The starting design was a nanobody (VHH) of 121 residues, modelled against a YCII-related domain-containing protein from Ktedonobacteria. Every structure and binding outcome here was predicted by computation, and none was measured.

Target: MFDIPENMIVYYLRLLKRGPNWTPEETPELEQLQSAHLAYGQKLRAEGKLIINGPLIDNGYLRGCGIFRTASLEEAQALSDADPAVQAGRLVSEVHPWMTFKGIFPD

Starting nanobody: QVQLVESGGGLVQAGGSLRLSCAASGFDILYADMHWYRQAPGKEREWVAAIIGTDGETHYADSVKGRFTISRDNAKNTVYLQMNSLKPEDTAVYYCNVRRYGRGFGYDSYWGQGTQVTVSA

Computed backbone of the complex, before any changes:
Amino acid sequence: MFDIPENMIVYYLRLLKRGPNWTPEETPELEQLQSAHLAYGQKLRAEGKLIINGPLIDNGYLRGCGIFRTASLEEAQALSDADPAVQAGRLVSEVHPWMTFKGIFPD
Amino acid sequence: QVQLVESGGGLVQAGGSLRLSCAASGFDILYADMHWYRQAPGKEREWVAAIIGTDGETHYADSVKGRFTISRDNAKNTVYLQMNSLKPEDTAVYYCNVRRYGRGFGYDSYWGQGTQVTVSA
């Protein structure tokens, strides 16, 4: 178990990558999935679970990242796995404990 | 003021070749997903090819693999579709399409006016 140094805090870094059902083409169904994905992110931000997120604009295998403020890695992973785009296999998520300074993000 | 202007369409005999161009303005194609679609009379618009990402990764519909090549010239902000071994079933209006991130991380999608390709038997 890692002891958190004084004046440091752990958040959970989410990386979103192309999933097994990812395709380069866009369809009305995929546009609907994108809308659901964005709405889920908005919900998590409103609940204070997701501090910040955004896409990587180089449009490669790595698609986006975000920072979770949760009580545990398990909670962050569960929230990330519940994302509609992850559930559909369009994206795959991985979540890592990420340490930084206290006070970097507003409460 | 995103604009896409296709050119290079025309009438060609089966087995022939054409090269389509899509001149883009108002954005940098390097940070966008660029696509070709086509629509034959009475049919739904179908995806043909894409060039995406800063690495220029290319993807093709099965119906055109090995015959069509998508490419780009970043300095000219232009995407190309080289069409070889053309068949009558390739007859369609060909559209250039861009997808790029807009406000709120949604995709903005823009279409050109299209260029007619007609392949005679």

Numbering runs sequentially along each chain, not by an antibody scheme. The nanobody's CDR1 and CDR2 met the target's loop from Ile57 to Asn59, while CDR2 and the framework lay against a second target loop, from Trp22 to Glu26. CDR3 covered the target's strand from Asn53 to Pro55 and reached its helical Glu31 and Gln34. Salt bridges joined binder Glu57 to target Arg18 and binder Arg99 to target Glu31. Each mutant was made from the best design so far, called the parent, and compared with it.

## Mutant 1: I52V+F105Y

I52V+F105Y was predicted to reduce affinity relative to the parent. In CDR2, Ile52 had rested on the target's Trp22, whereas the shorter valine only grazed target Arg18 and Asn59. In CDR3, Phe105 had covered target Asn53, Gly54 and Pro55, and tyrosine kept only the proline. Both conservative edits gave up packing, so either could have been responsible.

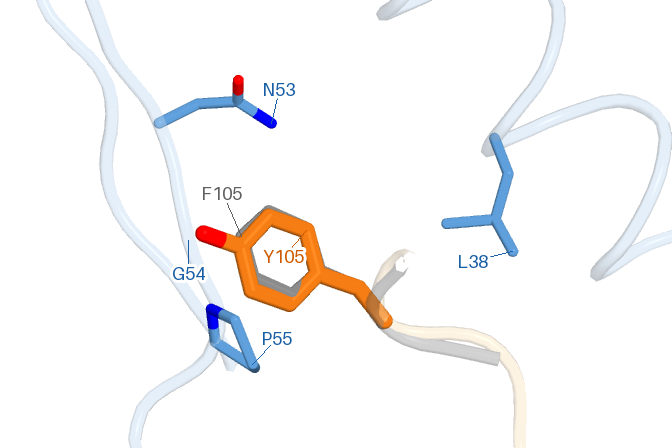
F105Y beside target Asn53, Gly54 and Pro55, with the old side chain gray, the new one orange and target residues blue. Here and below, any dashes link polar atoms that lie close in one sampled model; the text follows the consensus of the predictions, so the two can differ.

## Mutant 2: E57S+F105A

For E57S+F105A, predicted affinity was far lower than the parent's. No reliable pose emerged, so the new contacts were unknown. Serine removed the CDR2 charge that had paired with target Arg18, and alanine removed the ring that had covered the target's strand. Their separate costs could not be told apart.

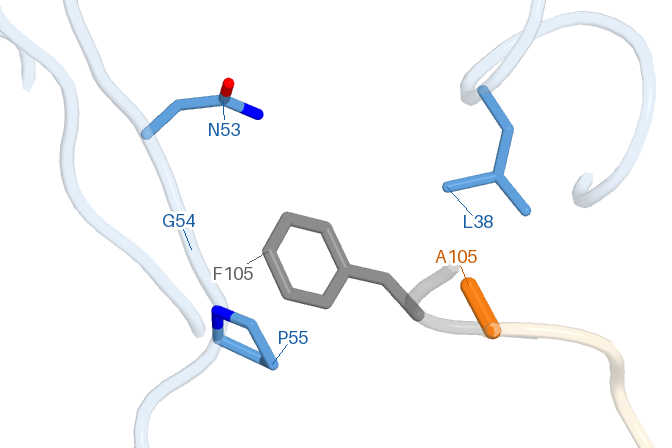
F105A laid onto the parent's pose, near target Leu38, Asn53, Gly54 and Pro55.

## Mutant 3: E57W

With E57W, the modelled binding was much weaker than in the parent. Again the binder could not be placed with confidence. Tryptophan cannot replace a salt bridge to target Arg18, and it needs more room than glutamate. This single edit suggested that position 57 mattered, whether through charge, fit or both.

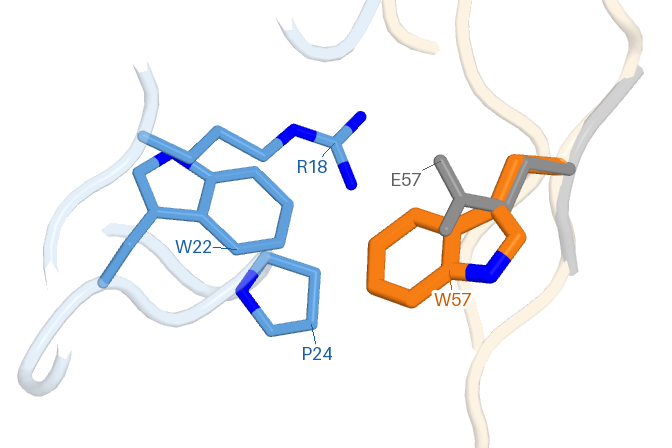
E57W laid onto the parent's pose, near target Arg18, Trp22 and Pro24.

## Mutant 4: A32G+F105D

Carrying A32G+F105D, the binder was severely impaired in predicted binding. Ala32 in CDR1 had only brushed target Asn59, while Phe105 had lain across the strand. The mutant had no dependable pose. Aspartate is costly to bury and offers no flat face for packing, but glycine may also have loosened CDR1.

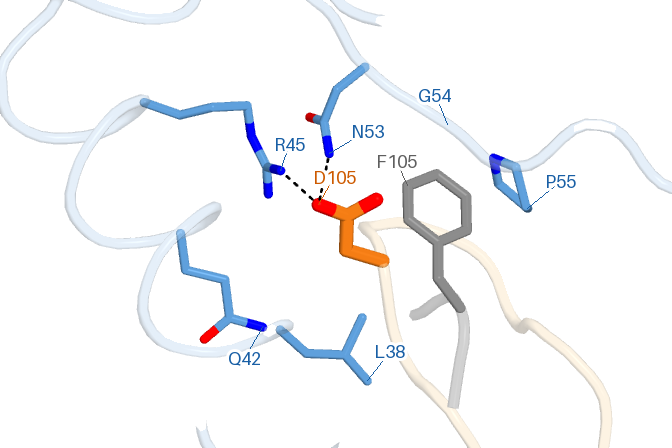
F105D with target Asn53, Gly54 and Pro55 and the nearby Leu38 and Arg45.

## Mutant 5: R99K

R99K was predicted to lower affinity. In CDR3, Arg99 had packed against target Glu26 while forming a salt bridge with Glu31. Lysine kept that packing but paired with Glu26 instead. CDR1 contacts also rearranged, and binder His59 came off target Trp22. Positive charge alone was apparently insufficient, perhaps because arginine's longer reach and broader tip suited this acidic patch.

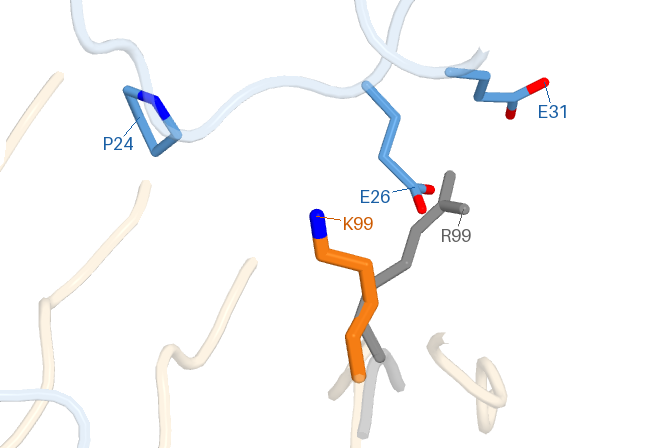
R99K near target Pro24, Glu26 and Glu31.

## Mutant 6: A32R

For A32R, computed affinity fell below the parent's. Arginine, like alanine, made only glancing contact with target Asn59. Binder Tyr31 and Asp33 gained contacts with that asparagine, but binder His59 lost its packing on target Trp22. The larger side chain may have nudged the pose without finding a partner of its own.

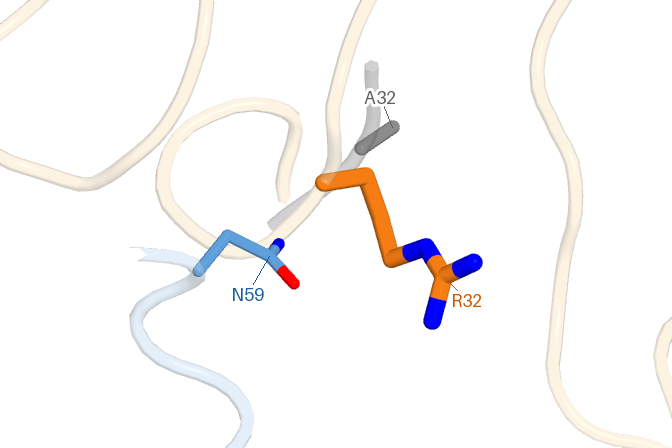
A32R beside target Asn59.

## Mutant 7: I52E+R99K

In the I52E+R99K mutant, predicted binding was far weaker than in the parent. No convincing pose was found. Glutamate put a charge where isoleucine had met the ring of target Trp22, and it probably compounded the cost already seen with R99K alone.

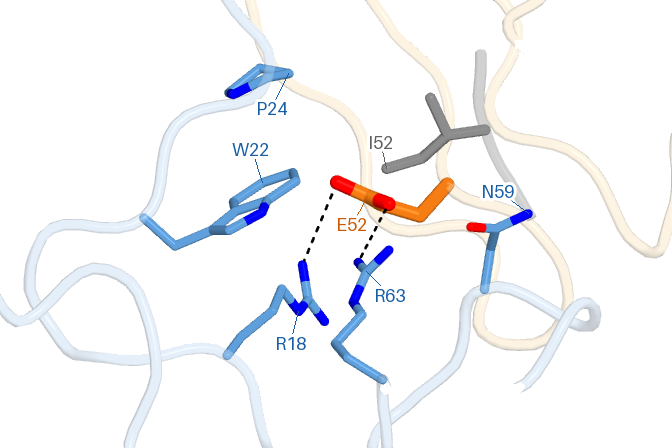
I52E among target Arg18, Trp22, Pro24, Asn59 and Arg63.

## Mutant 8: D33E

Carrying D33E, the binder improved in predicted binding. Asp33 in CDR1 had hydrogen-bonded to target Asn59. Glutamate, one methylene longer, formed a salt bridge with Arg63 on a target strand, and binder Tyr101 gained a hydrogen bond to the same arginine. The added length seemed to bring a charged partner within reach. This mutant became the parent.

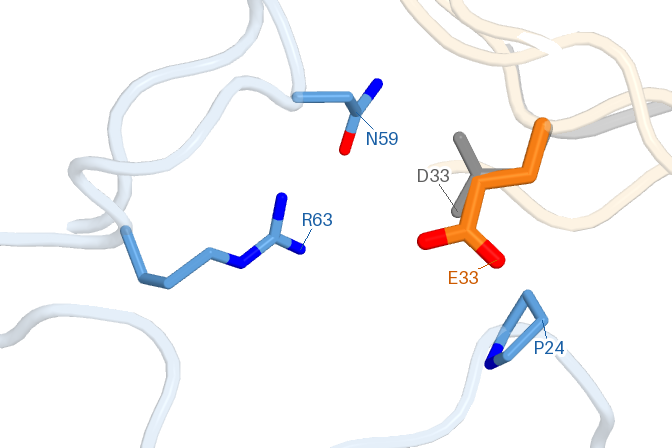
D33E near target Pro24, Asn59 and Arg63.

## Mutant 9: Y107F+S109E

Y107F+S109E was predicted to weaken binding relative to the new parent. In CDR3, Tyr107 had leaned on target Gln34 and hydrogen-bonded to Arg63. Phenylalanine, lacking the hydroxyl, made little contact with either. Ser109 had just skimmed target Glu26, and its replacement put a negative charge near target Glu31. Lost contacts and repulsion were both plausible causes.

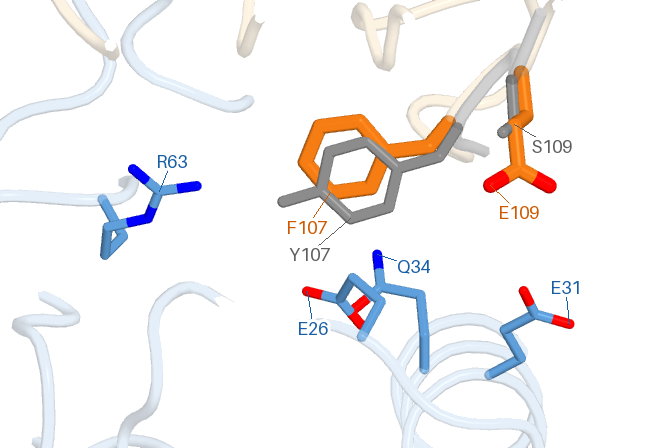
Y107F+S109E with target Glu26, Glu31, Gln34 and Arg63.

## Mutant 10: Y107S

For Y107S, predicted affinity was lower than the parent's. Serine made no lasting contact with the target, giving up both the packing on Gln34 and the hydrogen bond to Arg63. In this parent, nothing appeared to compensate for those losses.

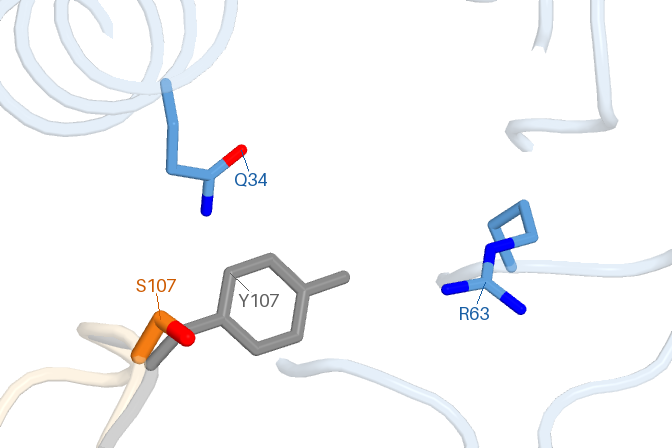
Y107S near target Gln34 and Arg63.

## Mutant 11: Y107W

With Y107W, the modelled binding was about as strong as in the parent. Tryptophan still lay against target Gln34 but made no hydrogen bond to Arg63. That bond therefore looked dispensable here, at least when a large ring kept the packing. The parent retained its tyrosine.

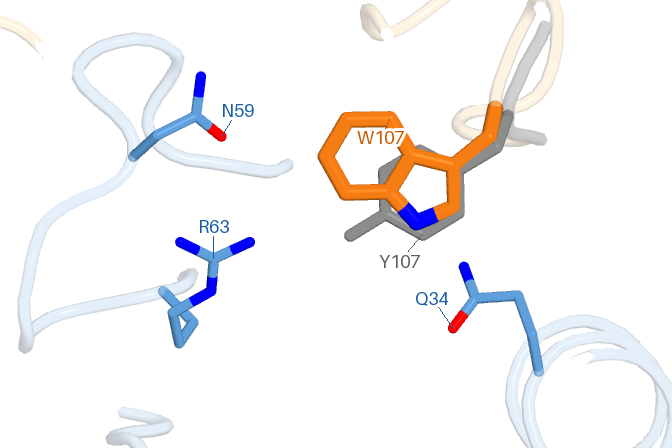
Y107W near target Gln34, Asn59 and Arg63.

## Mutant 12: G53Y+R99S

Carrying G53Y+R99S, the binder was greatly impaired in predicted binding. Gly53 in CDR2 had sat lightly against target Asp58 and Asn59. In this parent, Arg99 packed and formed a salt bridge with target Glu26, though near the like-charged target Arg90. The mutant gave no trustworthy pose, so crowding by tyrosine and loss of the arginine both remained possible explanations.

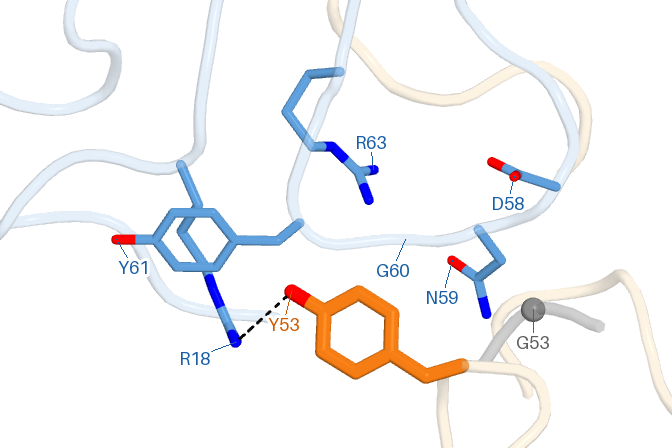
G53Y with target Asp58, Asn59, Gly60, Tyr61 and Arg63.

## Mutant 13: I52T

I52T was predicted to reduce affinity. Ile52 had packed against target Trp22 and Asn59, whereas threonine met Trp22 and Arg18. Further off, binder Tyr101 lost its hydrogen bond to target Arg63, Tyr107 left target Gln34, and Tyr31 moved from target Ile57 to Asp58. A smaller, more polar residue seemed to seat the binder less well.

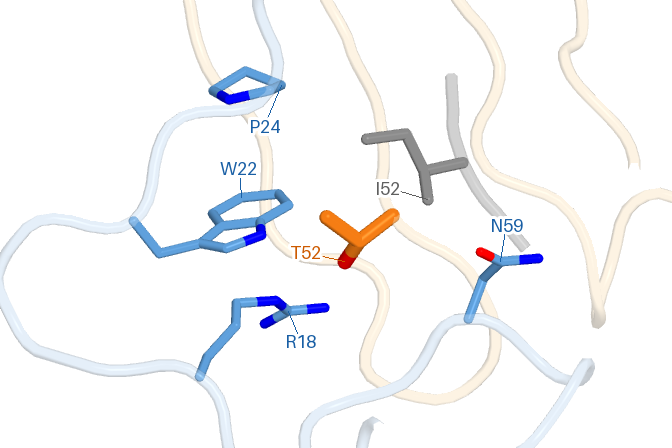
I52T among target Arg18, Trp22, Pro24 and Asn59.

## Mutant 14: L30I+E33R

For L30I+E33R, predicted affinity was higher than the parent's. Position 30 in CDR1 made no stable target contact with either side chain. At 33, arginine traded the salt bridge to target Arg63 for one to Glu26 and packed on Asn59, despite lying near target Arg63 and Arg90. Binder Arg99 regained target Glu31, and Tyr31 added a backbone hydrogen bond to target Asn59.

Position 33 could evidently find a partner of either charge. The contacts pointed to E33R as the source of the gain, but the edits were not separated, and both passed into the new parent.

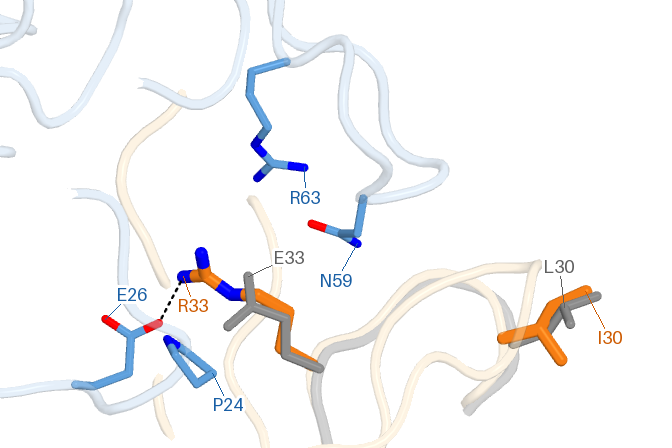
L30I+E33R with target Pro24, Glu26, Asn59 and Arg63.

## Mutant 15: G53Y+G104K

In the G53Y+G104K mutant, predicted binding was much weaker than in the parent. Tyrosine reached well beyond glycine's light touch, packing on target Ile57, Asp58, Asn59 and Arg63 and hydrogen-bonding to Arg63. In CDR3, position 104 merely went from grazing target Leu38 to grazing Gln42.

Meanwhile, binder Thr54 lost its backbone-to-backbone hydrogen bond with target Asp58, and binder Tyr31 and Arg33 lost contacts with target Asn59. The ring may have pried these loops apart, though a cost from lysine could not be excluded.

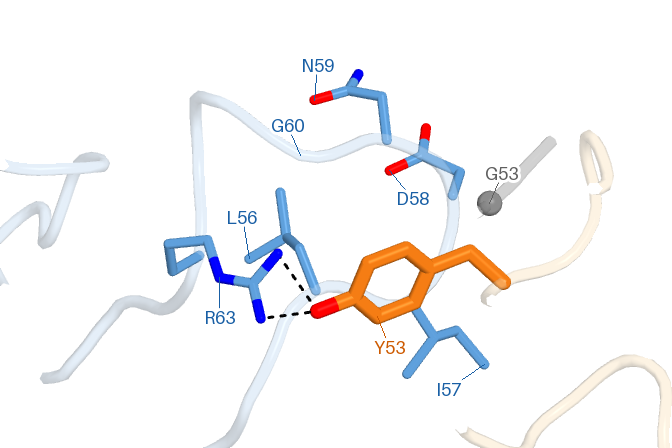
G53Y with target Ile57, Asp58, Asn59 and Arg63.

## Mutant 16: R33L

Carrying R33L, the binder was impaired in predicted binding. Leucine preserved the packing on target Asn59 and removed the like-charge encounters with target Arg63 and Arg90, but it could not form the salt bridge to Glu26. That bridge was apparently worth more than the repulsion that came with it.

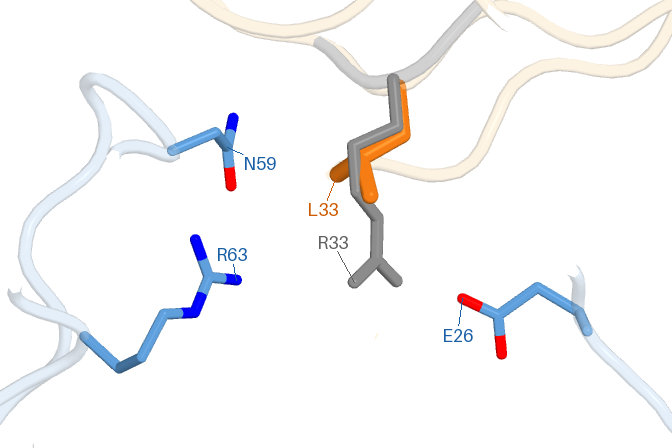
R33L near target Glu26, Asn59 and Arg63.

## Mutant 17: I52E

I52E on its own was predicted to cut affinity sharply. Glutamate exchanged isoleucine's packing on target Asn59 for a salt bridge with Arg18, and binder Tyr101 lost its hydrogen bond to target Arg63. Since binder Glu57 already paired with Arg18, a second acid may have added little while paying heavily to shed its water.

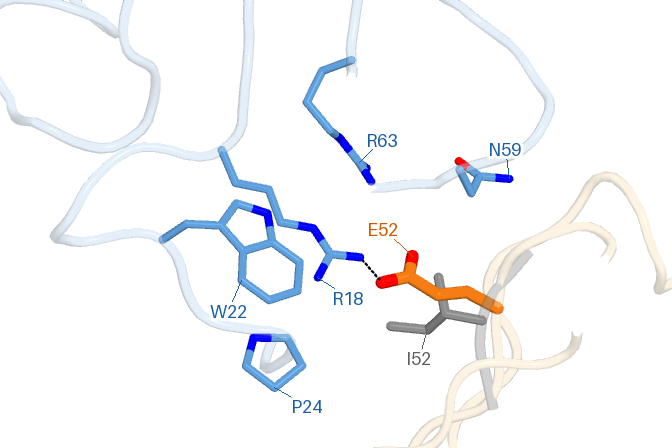
I52E beside target Arg18, Trp22, Asn59 and Arg63.

## Mutant 18: Y31M

For Y31M, computed affinity was lower than the parent's. Methionine kept both of this CDR1 position's interactions, the packing on target Ile57 and the backbone hydrogen bond to Asn59. The contacts did not explain the drop, although a rigid ring may fit better than a flexible chain.

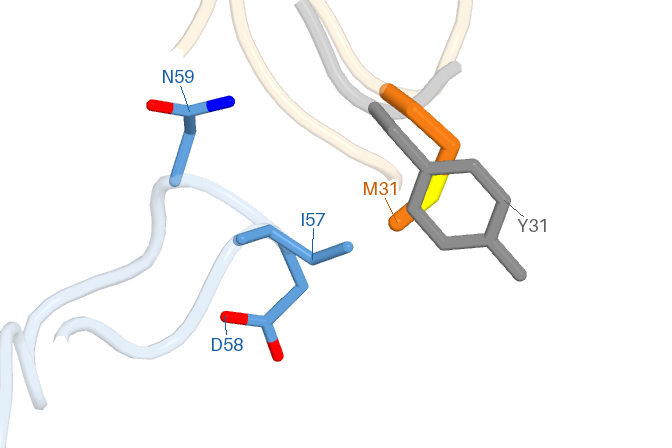
Y31M beside target Ile57, Asp58 and Asn59.

## Mutant 19: Y107S

With Y107S, now alongside Ile30 and Arg33, predicted binding was stronger than in the parent. Here Tyr107 had only packed on target Gln34, with no hydrogen bond to Arg63, and serine again made no persistent contact. However, binder Arg33 gained a hydrogen bond to target Asn59 and was no longer close to target Arg90, while binder Arg99 hydrogen-bonded to the backbone of target Glu26.

The edit that had been unfavorable in mutant 10 now had less to lose, and it may have let both arginines settle better. It was kept.

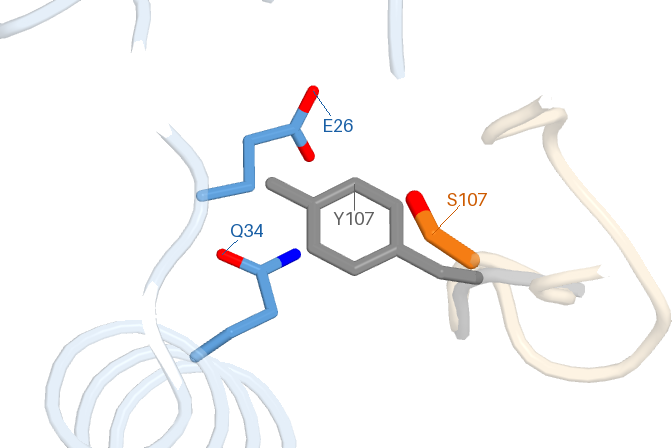
Y107S near target Glu26 and Gln34.

## The final design and what the target favored

The best design overall carried L30I+D33R+Y107S, with position 33 having passed through glutamate on the way. It was predicted to bind far better than the start, and its interface was modelled with confidence.

Final nanobody: QVQLVESGGGLVQAGGSLRLSCAASGFDIIYARMHWYRQAPGKEREWVAAIIGTDGETHYADSVKGRFTISRDNAKNTVYLQMNSLKPEDTAVYYCNVRRYGRGFGSDSYWGQGTQVTVSA

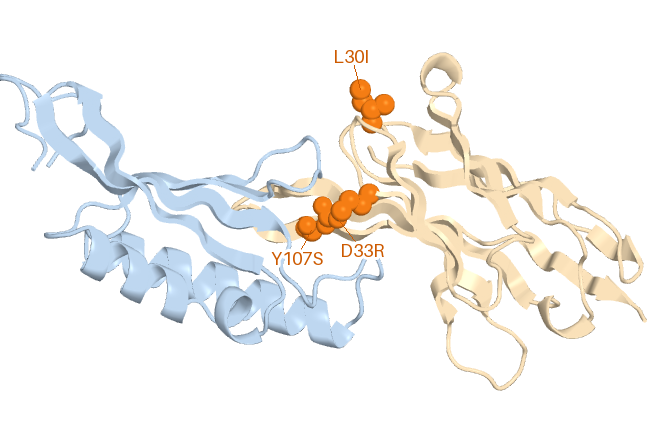
The final complex, with the target pale blue, the binder pale orange and the side chains that differ from the start as orange spheres.

The predictions favored a binder that surrounded target Glu26 with polar partners. Binder Arg33 formed a salt bridge with it, His35 hydrogen-bonded to it, and Arg99 held its backbone while pairing with target Glu31. At position 33, a long charged side chain looked best, and at 99, arginine outdid lysine. Across the site, the models favored keeping binder Glu57 opposite target Arg18.

For packing, they favored Ile52 against target Trp22 and Tyr31 against target Ile57. Phe105 over the target's strand also looked worth keeping, though it was only changed alongside other edits. Binder Trp47 and His59 on the Trp22 loop, Thr54 on target Asp58, and Tyr101 on target Pro55, Ile57 and Arg63 completed the interface, but were never varied. Position 107 depended on its surroundings, preferring a large ring in the Glu33 parent and serine in the Arg33 parent.

The predictions argued against polar or acidic residues at binder position 52, tryptophan at 57, leucine at 33 and arginine at 32. Less certainly, since the edits came in pairs, they discouraged bulk at 53 and an acid at 109, near target Glu31. A new contact generally paid off in these models only when the surrounding packing and backbone hydrogen bonds survived.